Scientist: A tyrosine near the end of the target's chain sits at the heart of this site. The target is a partial protein from Malacalcyonacea, possibly a single domain: MENGKIRDNQITASTQHNYGHRAPNGRLNFRAGSGRTGAWSSLRNDRNQWLQVDFQRSTIITGISTQGRTDCCNQFIQSYTISFSDDGKNFRSYKPGGMLKVFRGNSDRSSIVNRVVTPSIKARFIRIHPRVFHHHISMRAEFYGCSY

The starting binder is this nanobody: QVQLVESGGGSVQAGGSLRLSCVASGDIDSNYAFGWFRQAPGKEREGVAALIALFGPAYYADSVKGRFTVSLDNAKNTVYLQMNSLKPEDTALYYCAAQRRGYIVSLSPSEYDYWGQGTQVTVSA

This is the structural model for those sequences.
């Protein structure tokens, strides 16, 4: 995401607060400017929100980084879950050992929090589903792994 | 801005070992991905191994799993490819490649912006 190899049209979201808060702002280390805020922000603060990446091919994901919103407002997600899909329509929740994995997220708006995904996820589409948040659902993210 | 220099190639008999080195220099920050690639005469360049400097496991082509090991020495900005149990079919020109802020690595050459000049590995029967 950060290096631009995953293009803006590959990054989508359930909702956005407005156009200035759109999903492609959700790149790790994204900086506000030119009518864009310092993160993706959802329209509503509920558990039905997600940020999605379409890798355009089957990808093995082994790690996730998260950040809060950089430009203002002390907004960040404190926990999240993951779902994934091969077709972009039918998503499965990440449940290692049969239990929904709740990842711990951020505790401030600027720090990068790294989490290992073990076992790895093999999928084309991945969604981050915020659970607990501070002030508003806002985030930046990055994915780590290998594609074929 | 980034230069990659491979070394450690040479001739070896089948069953032997070689260790390739790739020294990265120039305008490099601390967050990049590395890949090793090889090209035999008359064949396309193929991915051998890759890793992400920040964290995570190394990735290997099926043809080299269990025989080759990629590693990184961050202090020296040097990537190694340990090649064991070498076979004649491993004969190729071996390239080091890098991508700044490379978080999804690939065994596809198109994902890497920086390339070394290559080092020859020849494995005789």
């Amino acid at each position: 995401m950060e290096n631009g190899k995953i293009r803006d049209n590959q990054i989508t979201a359930s909702t956005q607060h407005n156009y200035g808060h759109r999903a492609p702002n959700g790149r790790l280390n994204f900086r506000a400017g030119s009518g864009r805020t310092g993160a993706w922000s959802s329209l509503r603060n509920d558990r039905n929100q997600w940020l999605q990446v379409d890798f355009q091919r089957s990808t093995i994901i082994t790690g996730i980084s998260t950040q809060g919103r950089t430009d203002c407002c002390n907004q960040f997600i404190q926990s999240y879950t993951i779902s994934f899909s091969d077709d972009g329509k039918n998503f499965r929740s990440y449940k290692p050992g049969g239990m929904l994995k709740v990842f711990r997220g951020n505790s401030d708006r600027s720090s990068i929090v790294n989490r290992v995904v073990t076992p790895s996820i093999k999928a084309r589409f991945i969604r981050i589903h915020p659970r607990v948040f501070h002030h508003h659902i806002s985030m930046r993210a990055e994915f780590y792994g290998c594609s074929y | 801005q980034v230069q990659l220099v491979e070394s450690g190639g040479g001739s070896v008999q089948a069953g032997g070992s070689l260790r390739l080195s790739c020294v990265a220099s120039g305008d490099i920050d601390s967050n990049y991905a590395f890949g090793w690639f090889r090209q035999a005469p008359g064949k396309e360049r193929e991915g051998v191994a890759a890793l992400i400097a920040l964290f995570g496991p190394a990735y290997y082509a099926d043809s080299v799993k269990g025989r080759f090991t990629v590693s990184l020495d961050n202090a020296k900005n040097t990537v190694y490819l340990q090649m064991n149990s070498l076979k004649p079919e491993d004969t190729a020109l071996y390239y080091c490649a890098a991508q700044r802020r490379g978080y999804i690595v690939s065994l596809s050459p198109s994902e890497y912006d920086y390339w070394g000049q290559g080092t020859q590995v020849t494995v005789s029967a």

How do they meet?

Colleague: The structures and binding effects are all computed, not measured, and could be mistaken. Numbering each chain sequentially, with no antibody scheme, that tyrosine is target Y144. The binder's CDR2 loop rests I52, L54 and F55 against it. In CDR3, Y103 and V105 hydrogen-bond to the target's backbone, with I104 nestled between them, while Q99 and R101 reach the target's N-terminal loop.

Scientist: Does mutating the binder from I to Y at position 104 and S to K at position 110 improve binding?

Colleague: No, predicted binding declines sharply, and no reliable complex emerges. Binder I104 fits among target residues including F55, T59, F143 and Y144, whereas S110 only grazes target K5. Tyrosine may be too bulky for that niche, though the mutations aren't separated.

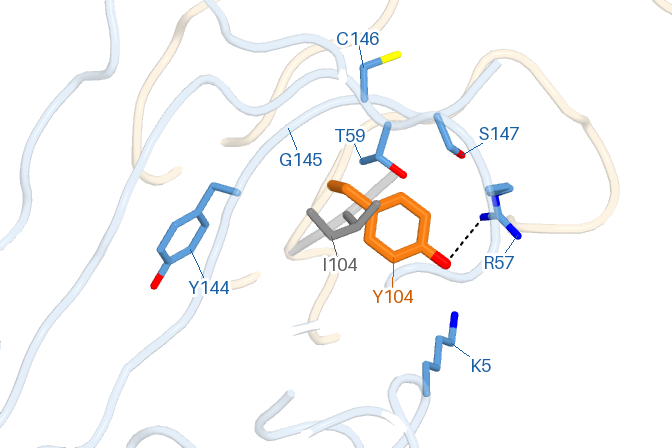
I to Y at position 104 near target T59, Y144 and C146, with the old side chain gray, the new one orange and target residues blue. In every panel, a dashed line is a polar contact in that particular model; the description keeps to bonds found in a majority of the models.

Scientist: Do Q to L at position 99 and R to F at position 101 make it stickier?

Colleague: No, it's predicted to be about equally sticky, so the starting design remains the current lead. L99 only brushes target K5, where Q99 rests against it. F101 gives up the salt bridge to target E2 but keeps the packing there and the backbone hydrogen bond to N3, suggesting that bridge is dispensable here.

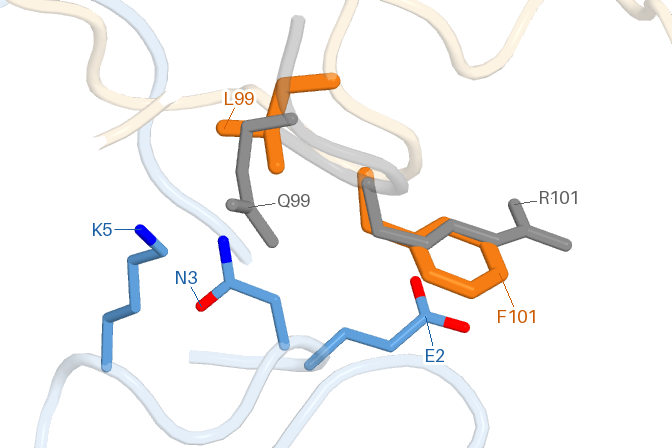
R to F at position 101 and Q to L at position 99, beside target E2, N3 and K5.

Scientist: True or false: I to Y at position 52 with V to T at position 105 changes binding very little.

Colleague: False; modelled binding deteriorates. Y52 keeps target Y144 but loses G145, and binder L54 slips off Y144. T105 retains the backbone hydrogen bonds to target G145 and S147 but loses valine's packing against C146. Thinner nonpolar contact in either loop could be responsible.

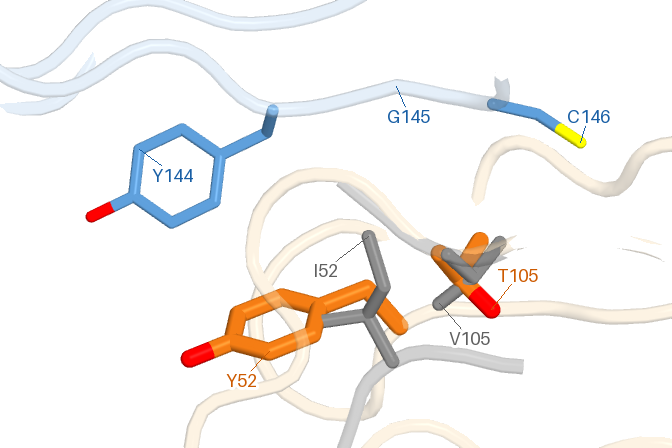
V to T at position 105 and I to Y at position 52, beside target Y144, G145 and C146.

Scientist: How do Y to W at position 59 and I to D at position 104 look?

Colleague: Very poor; predicted binding falls steeply, with no dependable pose. In CDR2, Y59 hydrogen-bonds to target T62 and lies against G145 and C146, and tryptophan lacks its hydroxyl. Aspartate would put a charge into I104's largely nonpolar niche, which is probably costly.

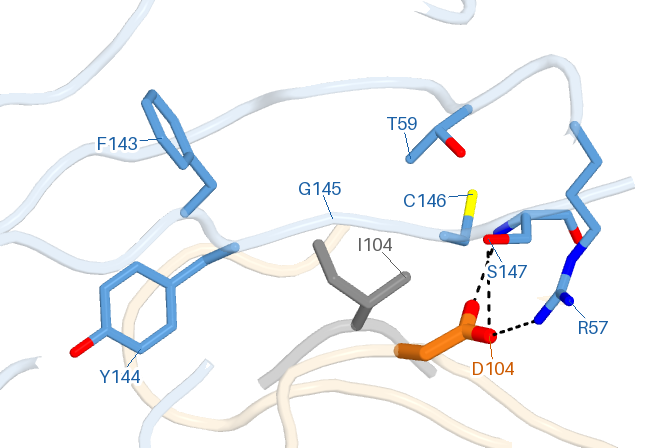
I to D at position 104, among target T59, F143, Y144 and C146.

Scientist: Does binding improve with Q to E at position 99 and Y to S at position 103?

Colleague: Yes, predicted binding improves, and both mutations enter the current lead. E99 still rests against target K5, adding a salt bridge to it and a hydrogen bond to N3. S103 gives up tyrosine's contacts with target E2 but hydrogen-bonds to E142 and the F143 backbone, keeping the backbone bond to G145. Binder R100 and E111 also gain backbone hydrogen bonds to target N3 and K5, respectively. Charge pairing, serine's closer polar fit, or both may help.

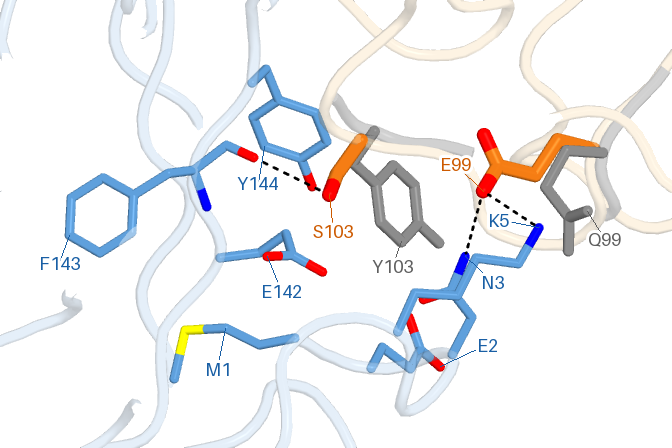
Y to S at position 103 and Q to E at position 99, with target N3, K5, E142 and F143.

Scientist: Is it stickier with G to R at position 102 and S to A at position 106?

Colleague: No, much less sticky in the prediction. Both CDR3 positions only skim the target before and after, 102 near N3 and 106 near S147, with arginine also grazing K5. Elsewhere, binder I52 leaves target Y144, and binder E99 and E111 lose their hydrogen bonds. Perhaps the loop's shape depends on glycine's flexibility.

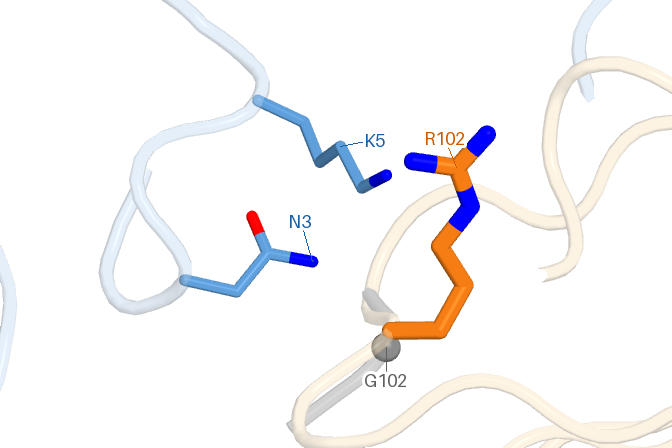
G to R at position 102, near target N3 and K5.

Scientist: True or false: I to L at position 52 with S to R at position 103 makes little difference.

Colleague: False; computed binding deteriorates. L52 touches target Y144 as isoleucine does. R103 gains a salt bridge to target E2 but loses serine's hydrogen bonds to E142 and F143. Nearby, binder R100 loses its bond to target N3, and E111 replaces D113 as the binder's salt bridge to K5. The long arginine may be unsettling its neighbours.

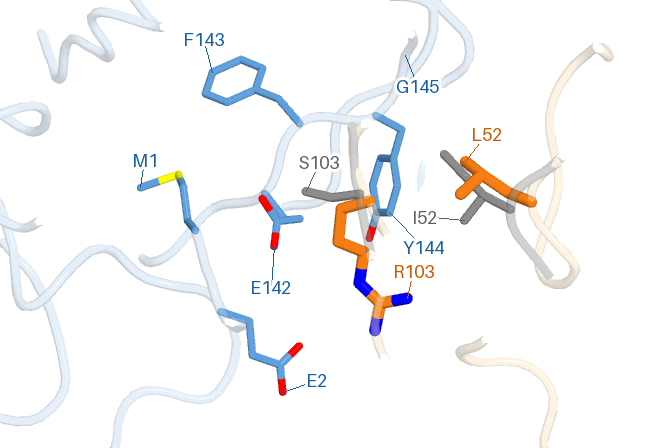
S to R at position 103 and I to L at position 52, with target E2, E142 and Y144.

Scientist: What's the outlook for Y to W at position 59 and V to W at position 105?

Colleague: Very poor; binding is predicted to deteriorate greatly, and the variant has no convincing placement. In the current lead, Y59 and V105 both lean on target C146, so putting tryptophans at both may overcrowd that spot.

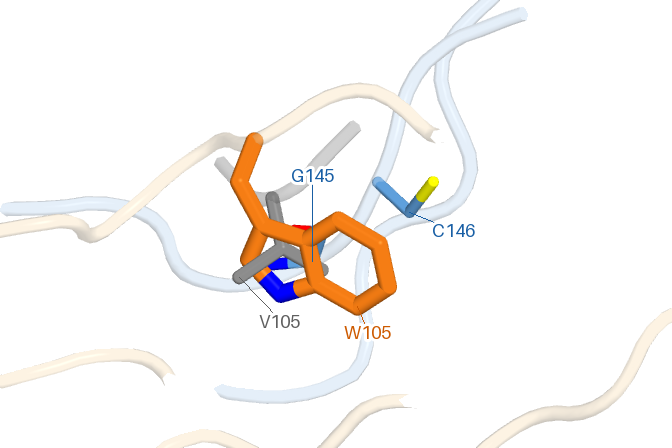
V to W at position 105, beside target G145 and C146.

Scientist: Do R to D at position 101 and V to S at position 105 improve on the current lead?

Colleague: No, expected binding declines sharply, leaving no trustworthy pose to inspect. Aspartate would bring a negative charge toward target E2, arginine's salt-bridge partner, while serine offers less nonpolar surface to target C146 than valine. Either could hurt.

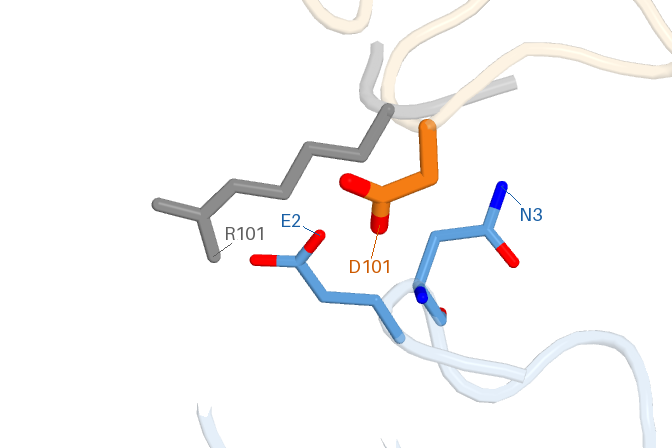
R to D at position 101 near target E2 and N3, with the variant laid onto the earlier design's pose.

Scientist: Do F to R at position 55 and G to S at position 102 make the binder stickier?

Colleague: No, it's modelled as far less sticky. Binder F55 spreads over target G63, N114, R115, V116 and Y144. Arginine hydrogen-bonds to N114 but packs only against Y144, and binder I52, L54 and P57 lose packing too. S102, like glycine, hardly reaches target N3. The ring may anchor CDR2, although losing glycine could also matter.

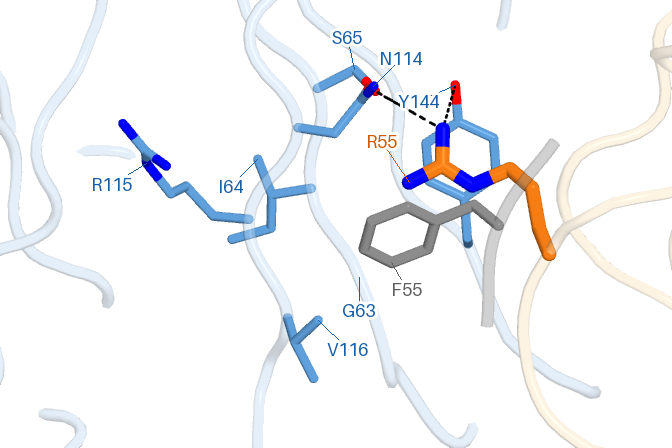
F to R at position 55, with target G63, N114, V116 and Y144.

Scientist: True or false: R to T at position 101 with D to Q at position 113 leaves binding much the same.

Colleague: False; predicted binding deteriorates. T101 rests against target N3 but loses arginine's backbone bond there and its contacts with E2. Q113, in CDR3, loses aspartate's salt bridge to target K5, and binder E99 and R100 shed contacts as well. The grip on the target's N-terminal loop seems to loosen broadly.

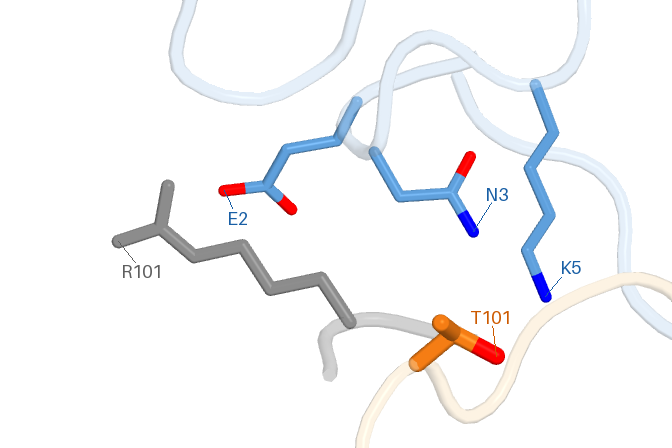
R to T at position 101, beside target E2, N3 and K5.

Scientist: How do F to D at position 55 and S to L at position 103 look for binding?

Colleague: Very poor; computed binding drops heavily, with no credible arrangement of the complex. Aspartate is ill suited to replacing phenylalanine's broad contact around target V116 and Y144, and leucine lacks serine's hydroxyl for bonding to target E142 and F143. Both plausibly contribute.

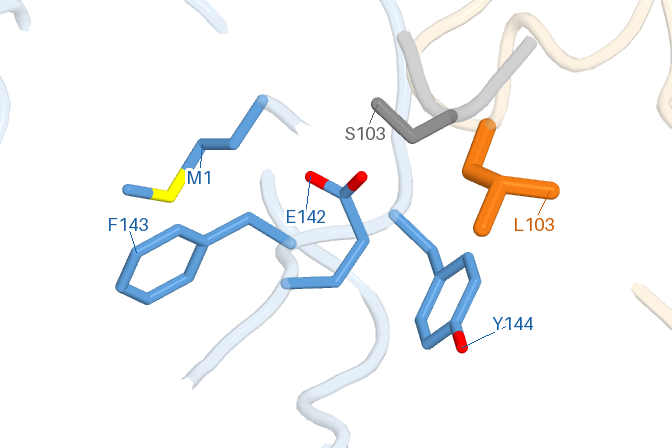
S to L at position 103, with target E142, F143 and Y144.

Scientist: Is binding better with L to F at position 107 and E to D at position 111?

Colleague: Yes, predicted binding improves, and both CDR3 mutations join the current lead. L107 has no lasting target contact, whereas F107 reaches target Y148. D111 keeps glutamate's backbone hydrogen bond to target K5, and binder I104 regains a contact with target F143. The aromatic pairing is an appealing explanation, but no variant isolates it.

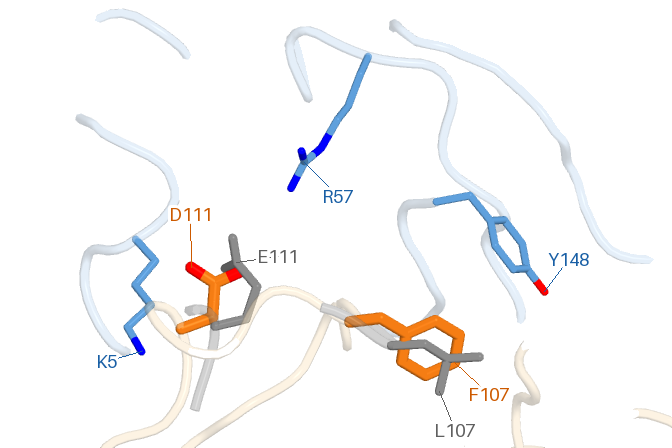
E to D at position 111 and L to F at position 107, with target K5, R57 and Y148.

Scientist: Does it get stickier with N to R at position 31 and P to Q at position 57?

Colleague: Yes, stickier by prediction, so this variant becomes the current lead. In CDR1, N31 scarcely meets target E2, while the longer, positive R31 forms a salt bridge. Q57 keeps proline's packing against target T62 and adds hydrogen bonds to its side chain and backbone, which proline cannot donate. Binder L54 also picks up target N114. Either mutation could supply the gain.

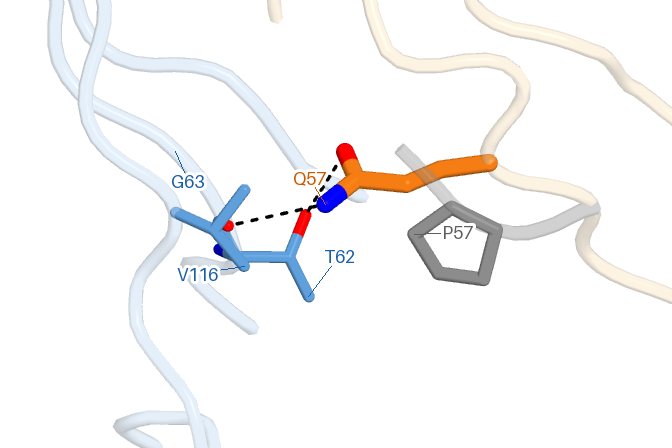
P to Q at position 57, near target T62, G63 and V116.

Scientist: True or false: F to D at position 55 with Y to V at position 59 hardly changes binding.

Colleague: False; modelled binding deteriorates severely. Of phenylalanine's target partners, D55 keeps only V116. V59 still touches target C146 but loses T62 and G145, and binder Q57 loses its hydrogen bonds to T62. These smaller side chains apparently cannot cover the same strand surface.

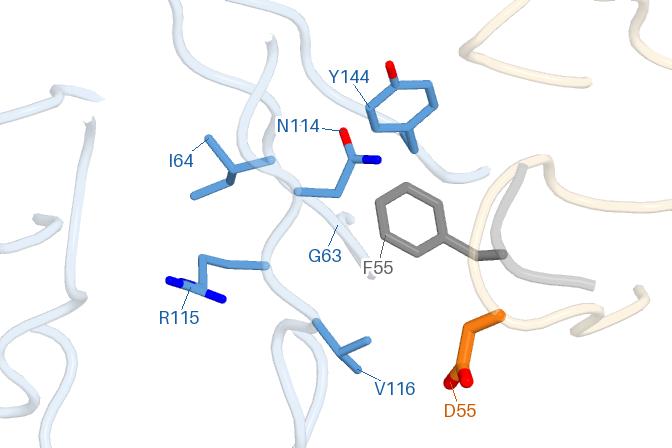
F to D at position 55, with target G63, N114, V116 and Y144.

Scientist: How does I to Y at position 52 look alongside F to G at position 55?

Colleague: Very poor; predicted binding is far weaker. Y52 stays on target Y144 and trades packing against G145 for a hydrogen bond to its backbone. G55 makes no sustained contact, and binder L54 loses target N114 and Y144. This again fits an anchoring role for phenylalanine, though Y52 also appears in another weaker variant.

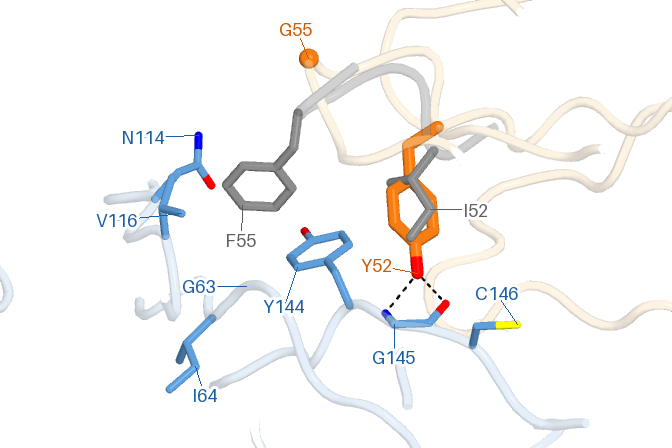
F to G at position 55 and I to Y at position 52, with target N114, V116, Y144 and G145.

Scientist: Which design comes out best overall?

Colleague: The current lead, carrying R31, Q57, E99, S103, F107 and D111. It has a confidently modelled interface and is predicted to bind far better than the start: QVQLVESGGGSVQAGGSLRLSCVASGDIDSRYAFGWFRQAPGKEREGVAALIALFGQAYYADSVKGRFTVSLDNAKNTVYLQMNSLKPEDTALYYCAAERRGSIVSFSPSDYDYWGQGTQVTVSA

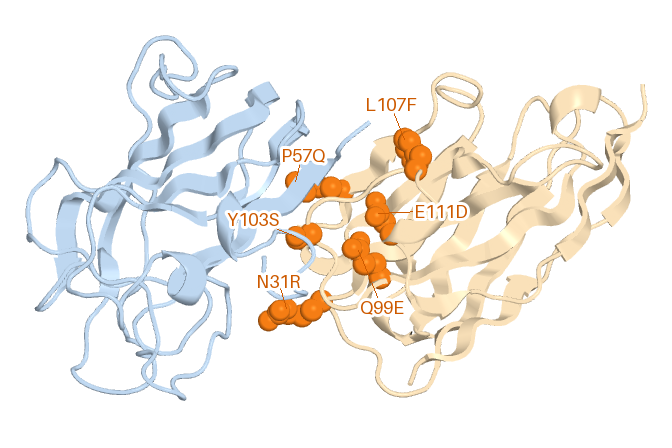
The whole final complex, with the target pale blue, the binder pale orange and side chains that differ from the start as orange spheres.

Scientist: So what does this target want from a binder?

Colleague: The mutations come in pairs, so individual preferences are inferences. The predictions favor a nonpolar core around target Y144 and C146: binder F55 as a broad ring, supported by I52, L54 and Y59, with branched aliphatic residues at 104 and 105. They favor a small hydrogen-bonding residue at 103, glycine at 102, and CDR3 backbone pairing with target G145 and S147.

Around that core, they favor an aromatic at 107 for target Y148, an amide at 57 for target T62, a positive residue at 31 for target E2, and acidic residues such as E99 near target K5. Position 101 seems to need a side chain large enough to rest against target E2. They argue against charge or lost bulk at 55, charge or extra bulk at 104, polar or oversized residues at 105, and replacing serine at 103 with something longer.